# Shaping an antibody Fv against a Xylaria bambusicola protein

The target is the NACHT-NTPase and P-loop NTPases N-terminal domain-containing protein from Xylaria bambusicola, possibly just one domain of it.

Target sequence: MEGFAALGVVVNVAQVLEYGFKLLQKSGNLRDVGVLDPDLDNDARRVRTLAASLSTQALPTSHEGLQNLALQCVEVSAELIEELDALRVTDPKSKRQRVMAIWKSERRKKHIDTLEKRLNSYKTQLNLHLSSLSR

Starting Fv, numbered sequentially along each chain: VH: QVQLQQSGAELVKPGASVKLSCKASGYFNPFRPFNWVRQRPEQGLEWIGWIQFIYDARQYNEKFKGKATLTTDTSSSTAYMQLSRLTSEDSAVYFCARLAGDYRLAYWGQGTLVTVSA VL: DIVMTQSPATLSVTPGDRVSLSCRASQSIGVFVHWYQQKSHESPRLLIKYANYLLSGIPSRFSGSGSGSDFTLSINSVEPEDVGVYYCQNSNELPITFGAGTKLELK

Backbone model:
Amino acid sequence: MEGFAALGVVVNVAQVLEYGFKLLQKSGNLRDVGVLDPDLDNDARRVRTLAASLSTQALPTSHEGLQNLALQCVEVSAELIEELDALRVTDPKSKRQRVMAIWKSERRKKHIDTLEKRLNSYKTQLNLHLSSLSR
Amino acid sequence: QVQLQQSGAELVKPGASVKLSCKASGYFNPFRPFNWVRQRPEQGLEWIGWIQFIYDARQYNEKFKGKATLTTDTSSSTAYMQLSRLTSEDSAVYFCARLAGDYRLAYWGQGTLVTVSA
Amino acid sequence: DIVMTQSPATLSVTPGDRVSLSCRASQSIGVFVHWYQQKSHESPRLLIKYANYLLSGIPSRFSGSGSGSDFTLSINSVEPEDVGVYYCQNSNELPITFGAGTKLELK
């Protein structure tokens, strides 16, 4: 009974995680911050909004872990948005800022790897919740 | 856990400049911006701007453009804010703070009192 | 810029009172608001993230609610140590903006 209500949340969290992985992959491959894909920023904000909506859904106390996973997805999307904000060049003609962002691309890829590892951890926790529900 | 240590109190004359520092100790994520917040006596919190080490990216609250200049020293994990052309209106406590995500200011320095007095 | 309007400016209370502090955003910001407590001569302290999530170590007498443009911080039984100023903060977009604060004081 509680398991059927929580299954919908599990599916929605899984969708947010999958979307988050795609966003991180696109963010890690950026080469020119002066041509920031506006769809990437919109997608990251959409993930943040959807994850926050899931994190505030009322569930029985036995499913508190699912709400915590949704909140953790908000945190990852927020970290990505912060990085996208830092990559956004306020003066598109600033060669120094563009060169600095490109030169730091390896550090960006390492940061994205850390976020992906966190999403993988959440995906594992989600699968444990799904397994628990089917029992 | 990051800790933020700010420089000591400043007593300066009108027209002068002052440079405040905020040093991070412990582990910190260099992609997280350092933020500066002003609190004048008996008043609320005003966001001044942020600076991010990795991309050398800065954004200022429009109110503080021309007044505040943000810089960093990556080797010492230190953020700096220079305040120019000081007036009595600039007398305040200045906090540095670091984001924990989604513009949350989860880690705060102890504040630096700046007093501008003739 | 998103303007955060807090009311009342000052709230005088007796220990044990249930209180509510209001924060209104100038446009809808979903649940993207944070709340801070600042005690006299201290740095601000983050209390609540995302409108209603209480941070670890914050007493359970604190709670938050609201979405869209109207938000509330509640204390269900005020204690003397709760004296201070409470700020709400827009987290939906830059620039970071705070309300003017609500001062909680004892009668």

Every structure here is a computer model, and every effect on binding is predicted from those models rather than measured.

## The heavy-chain loops

How does VH D102M look for binding?

Prediction: Poor; binding deteriorates. The replacement swaps a short, negatively charged side chain in CDR-H3 for a longer, nonpolar one. Neither the starting design nor this variant settles into a reliable position on the target, so no particular contact can be blamed. The start remains the best design so far.

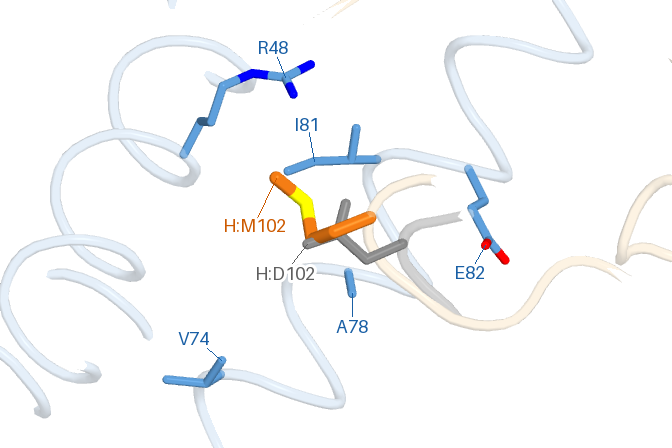
VH D102M near target Arg48, Val74, Ala78, Ile81 and Glu82, with the old side chain in gray, the new one in orange and the target's residues in blue. Dashes in these pictures mark polar contacts in a single prediction; the text counts only contacts that most of the models share.

Is VH L99N/G101W a gain-of-affinity pair?

Prediction: No, it reduces affinity. Both positions lie in CDR-H3, where one replacement makes a greasy side chain polar and the other puts the bulkiest residue in place of the smallest. The docking is still uncertain, and we can't tell which change does the harm. Neither is kept.

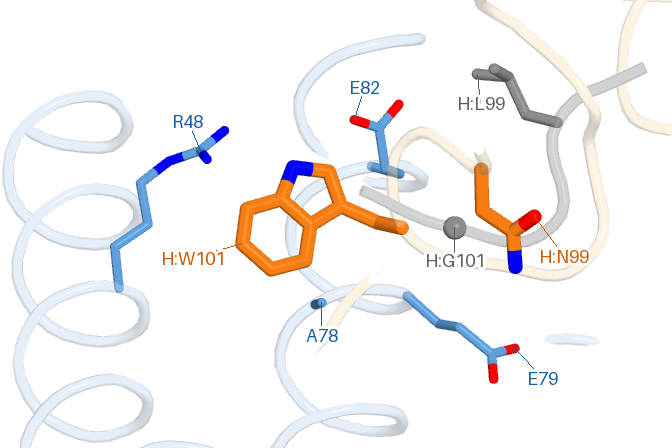
VH L99N/G101W with target Arg48, Ala78, Glu79 and Glu82.

Would dropping VH Y103E from the panel mean missing a better binder?

Prediction: No, binding declines, so it can go. An aromatic ring in CDR-H3 gives way to a carboxylate, which adds charge and offers less surface for packing. With no trustworthy pose before or after, the contacts can't explain the decline.

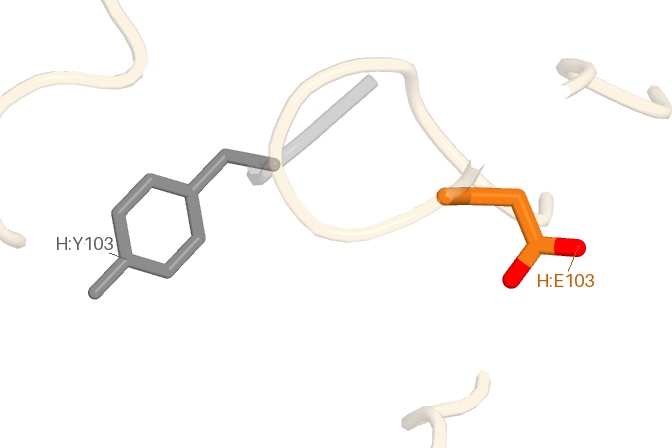
VH Y103E, with the old binder laid onto the new pose and no target residue close enough to draw.

Is it true that VH I54P/G101D would leave binding unaffected?

Prediction: No, binding would drop. Proline restricts the backbone of CDR-H2, while aspartate adds charge and removes a flexible glycine from CDR-H3. Either could disturb a loop, but the placement stays unresolved. Both variants that replace VH Gly101 also carry a second change, so neither shows that the glycine is essential.

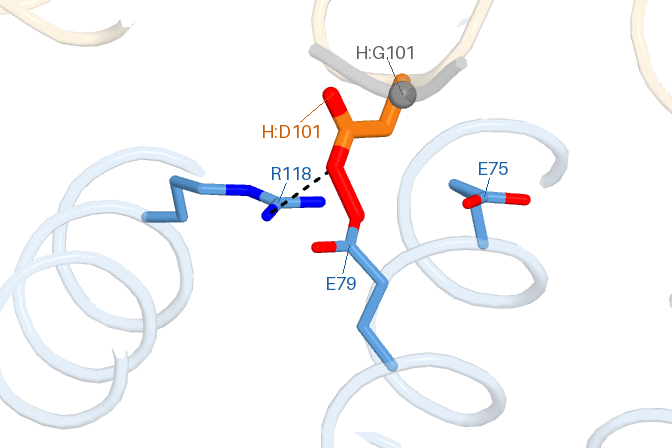
VH G101D with target Glu75, Glu79 and Arg118, the old binder laid onto the new pose.

## CDR-H2 and the light-chain loops

Does VH D56E with VL F32W weaken or strengthen association with the target?

Prediction: It weakens it. These are conservative replacements: a longer acid in CDR-H2 and a larger aromatic ring in CDR-L1. The models again give no dependable arrangement from which to read a cause, and the pair is discarded.

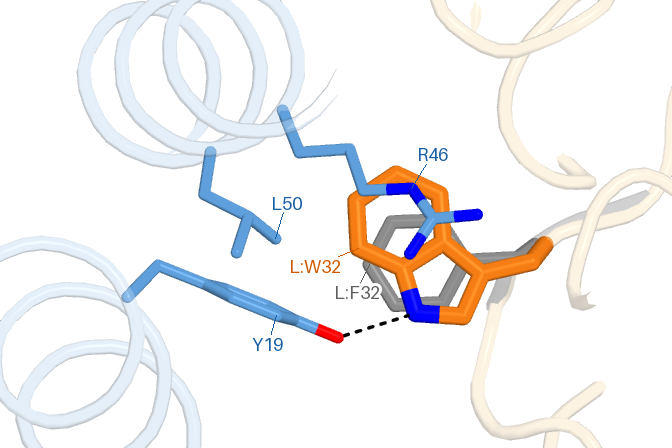
VL F32W with target Tyr19, Arg46 and Leu50, the old binder laid onto the new pose.

How does VL Y50I look for binding?

Prediction: Unfavorable; binding gets worse. Isoleucine keeps this CDR-L2 position hydrophobic but gives up both the flat ring and the hydroxyl that can form hydrogen bonds. The pose is too uncertain to say which loss matters. The starting sequence is still the best design so far.

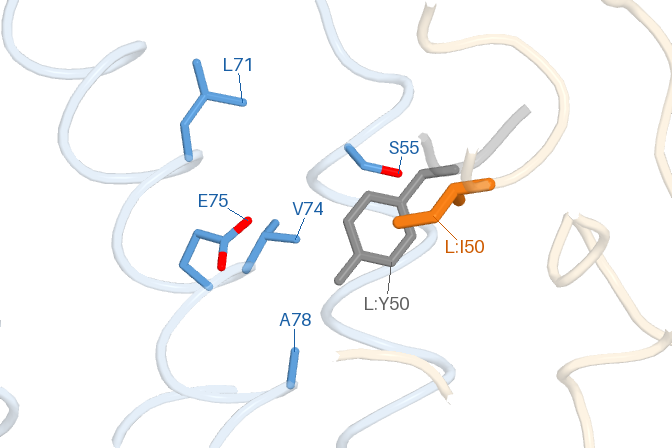
VL Y50I with target Ser55, Leu71, Val74, Glu75 and Ala78.

Is VL G30F a gain-of-affinity substitution?

Prediction: Yes, affinity improves greatly. For the first time, the Fv takes up a well-defined position on the target. Where CDR-L1 had a glycine with no side chain, VL Phe30 now lies against target Thr49, Ala52 and Ser53.

These small residues sit together on one helix, and they plausibly leave a shallow surface that a broad ring can cover. That extra packing may be what anchors the rest of the interface. This variant becomes the best design so far.

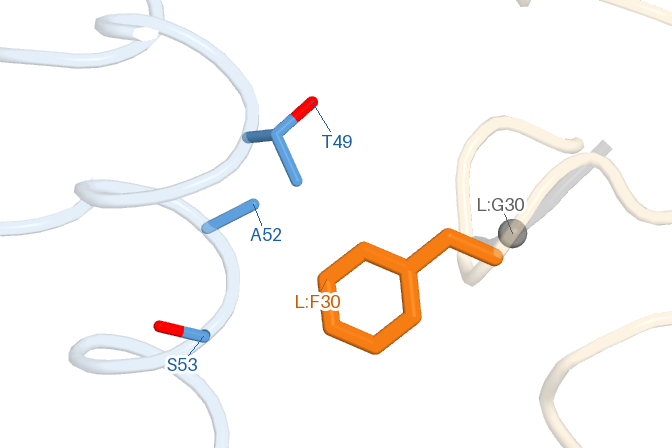
VL G30F with target Thr49, Ala52 and Ser53.

## Around target Arg48 and Arg107

If we left VH D102N off the panel, would we miss a better binder?

Prediction: Yes, keep it; it binds better. VH Asp102 forms a salt bridge with target Arg48, rests against that residue and Ala78, and hydrogen-bonds through its backbone to target Glu82. Asparagine keeps the Ala78 and Glu82 contacts and meets Arg48 with a hydrogen bond instead. Elsewhere, VL Tyr50 gains a hydrogen bond to target Glu75, VL Lys49 loses its salt bridge to that same residue, and VH Phe31 leaves target Glu83.

Giving up a salt bridge to Arg48 may pay because this loop also faces acidic target residues, where a neutral amide would be more comfortable. Methionine removed the charge too, but it lacks the amide and was tried before the pose was defined. VH D102N is carried forward.

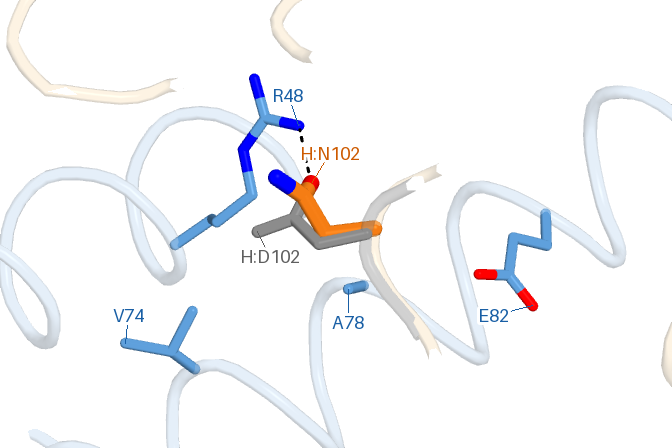
VH D102N with target Arg48, Val74, Ala78 and Glu82.

Would VH R104Y with VL F32W leave binding as it is?

Prediction: No, binding would fall sharply. In the best design so far, VH Arg104 in CDR-H3 forms a salt bridge with target Glu75, and VL Phe32 sits against target Arg48 and Ala52. The variant no longer docks reliably.

Tyrosine cannot supply the positive charge, and tryptophan may be too large for the space. VL F32W has now appeared in two unfavorable variants, but never alone, so its share of the blame is unknown. Both replacements are set aside.

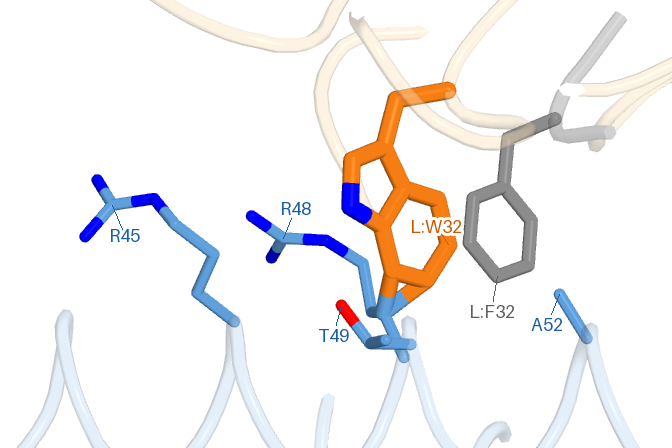
VL F32W with target Arg45, Arg48, Thr49 and Ala52.

Does VH I54K loosen or tighten the Fv's hold on the target?

Prediction: It loosens it considerably. VH Ile54 in CDR-H2 leans on target Arg107, and with lysine there the defined pose disappears. Arginine has a hydrocarbon stem that a nonpolar neighbor can pack against, whereas lysine would bring one positive charge up to another. Lost packing and repulsion are both reasonable explanations, and the earlier proline variant also gave up this side chain. Isoleucine stays.

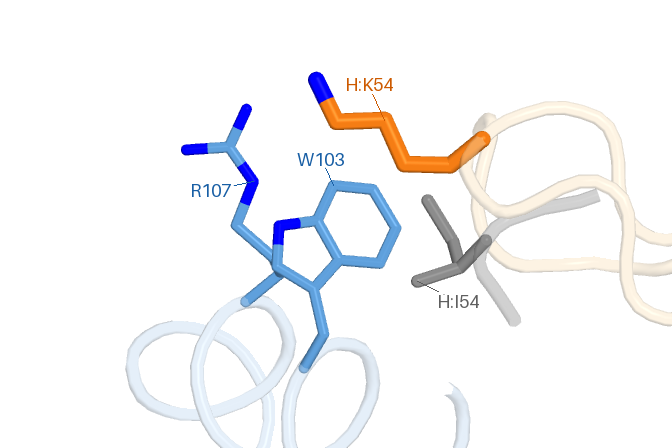
VH I54K with target Trp103 and Arg107.

How does VL V31I/N92D look for binding?

Prediction: Promising; binding improves. In CDR-L1, VL Val31 only grazes target Ala52, while the slightly longer isoleucine packs against both Ala52 and Thr56. In CDR-L3, VL Asp92 keeps the backbone hydrogen bonds that asparagine made to target Arg45 and Arg48, and turns a further hydrogen bond with Arg48 into a salt bridge.

Fuller packing and better charge pairing could each contribute, and this variant can't separate them. Both go into the best design so far, which now presents an acid to target Arg48 from VL and an amide from VH.

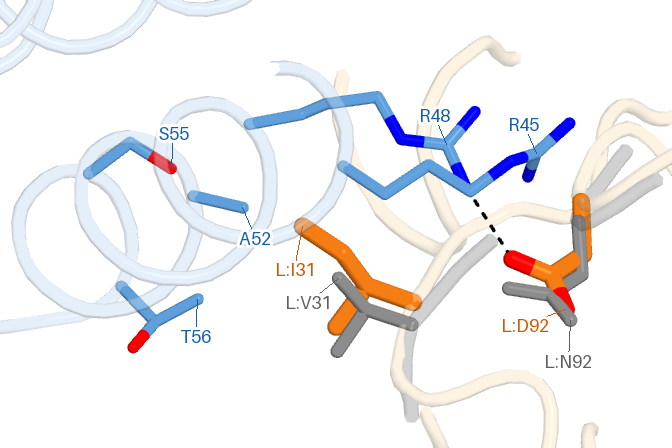
VL V31I/N92D with target Arg45, Arg48, Ala52, Ser55 and Thr56.

## The acidic helix and CDR-L3

Does VH F31I/Y103K bring a gain in affinity?

Prediction: No, it reduces affinity severely. VH Phe31 in CDR-H1 packs against target His111, and VH Tyr103 hydrogen-bonds to target Asp85. With both rings gone, the models lose any firm placement.

Lysine might seem a natural partner for aspartate, but a flexible chain may not substitute for a hydroxyl held on a rigid ring. Glutamate at VH 103 was also unfavorable, which fits that idea, though here the loss of VH Phe31 could matter just as much. The pair is not kept.

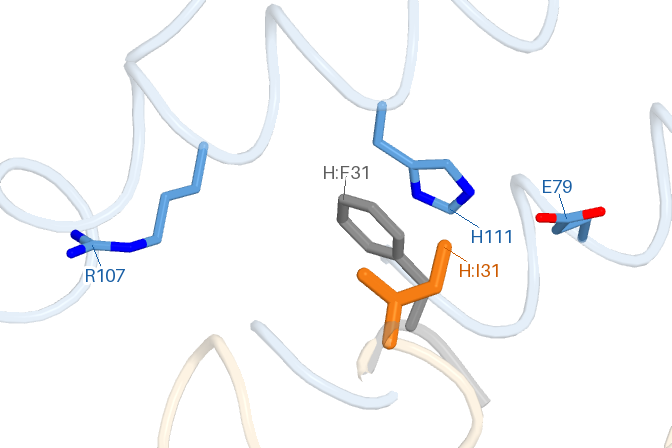
VH F31I with target Glu79, Arg107 and His111, the variant laid onto the earlier design's pose.

Would skipping VH R32K with VL E93K cost us a better binder?

Prediction: Yes, this variant binds better. VH Arg32 in CDR-H1 packs on target Glu79 and forms salt bridges with Glu79 and Glu82, but it also sits close to the positive charge of target Arg118. Lysine keeps the favorable contacts without that close approach. VL 93 in CDR-L3 merely brushes target Arg45, whether it is glutamate or lysine.

CDR-H2 shifts as well. VH Tyr55 moves off target Lys104 and Arg107 onto Ile102, and the backbones of VH Tyr55 and VH Asp56 gain hydrogen bonds to target Arg98. Reduced repulsion is an appealing explanation, but neither replacement is tested alone. Both are carried forward.

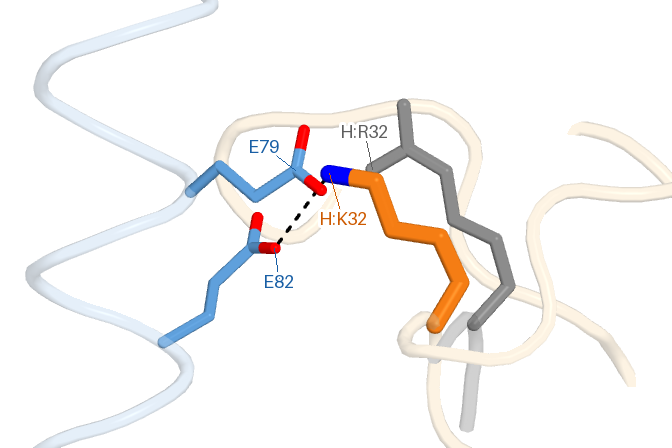
VH R32K with target Glu79 and Glu82.

Is it true that VH N29V would make no difference to binding?

Prediction: No, binding would drop. VH Asn29 in CDR-H1 hydrogen-bonds to target Glu79, while valine has no polar side-chain group and makes no lasting contact. The CDR-H2 shift also reverses: VH Tyr55 returns from target Ile102 to Lys104 and Arg107, and both backbone bonds to target Arg98 vanish. The asparagine may therefore help position the heavy chain beyond its own contact, and it stays.

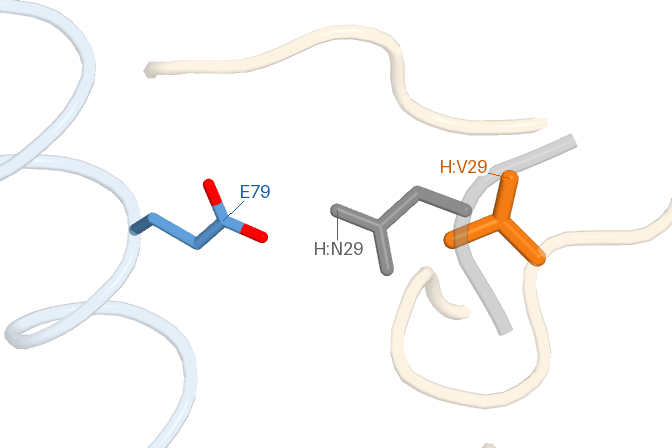
VH N29V with target Glu79.

Does VL D92G weaken or strengthen the association?

Prediction: It weakens it greatly. VL Asp92 engages target Arg45 and Arg48 through its backbone and Arg48 through its charge, and the glycine variant has no dependable pose. Charge is probably only part of the story, since neutral asparagine supported a defined complex. Glycine removes the side chain altogether and may also loosen the backbone that holds both arginines. Aspartate is retained.

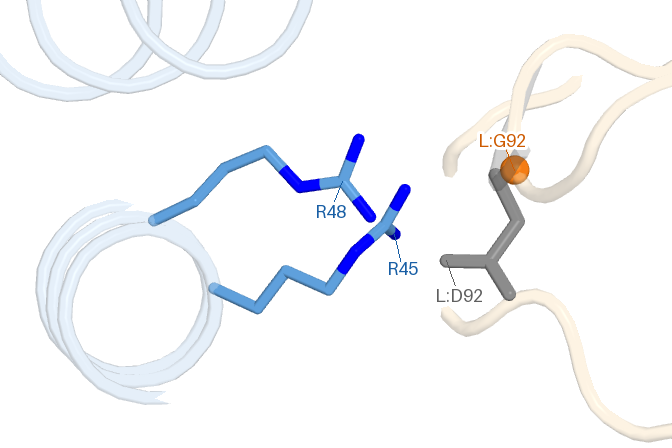
VL D92G with target Arg45 and Arg48, the variant laid onto the earlier design's pose.

## The whole interface

The best design overall carries VH R32K/D102N and VL G30F/V31I/N92D/E93K. It is predicted to bind far better than the start, with a confidently modelled interface.

Final sequence: VH: QVQLQQSGAELVKPGASVKLSCKASGYFNPFKPFNWVRQRPEQGLEWIGWIQFIYDARQYNEKFKGKATLTTDTSSSTAYMQLSRLTSEDSAVYFCARLAGNYRLAYWGQGTLVTVSA VL: DIVMTQSPATLSVTPGDRVSLSCRASQSIFIFVHWYQQKSHESPRLLIKYANYLLSGIPSRFSGSGSGSDFTLSINSVEPEDVGVYYCQNSDKLPITFGAGTKLELK

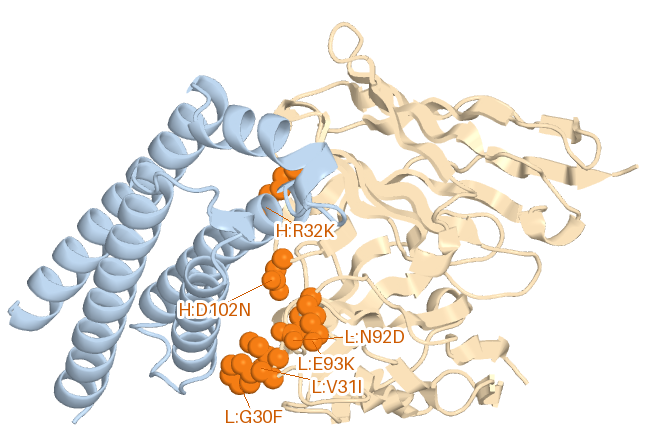
The final complex, with the target in pale blue, the binder in pale orange and the side chains that differ from the start as orange spheres.

What does this target want? On the helical patch around target Ala52, the predictions favor nonpolar packing: an aromatic ring at VL 30, the largest single gain, alongside VL Ile31 and VL Phe32. At target Arg48, they favor an acid at VL 92 and a neutral amide at VH 102.

Along the acidic helix, the preferred design offers positive charges and hydrogen-bond donors. VH Arg104 and VL Tyr50 meet target Glu75, VH Asn29 meets Glu79, VH Lys32 spans Glu79 and Glu82, and VH Tyr103 reaches Asp85. Nearby, VH Ile54 and VH Phe31 pack against target Arg107 and His111, while VH Tyr55 and VH Asp56 engage target Arg98.

The predictions argue against lysine at VH 54, glycine at VL 92 and valine at VH 29. More tentatively, since the evidence comes from paired replacements or uncertain poses, they discourage enlarging VL Phe32, removing the charge at VH 104, or giving up the rings at VH 31, VH 103 and VL 50.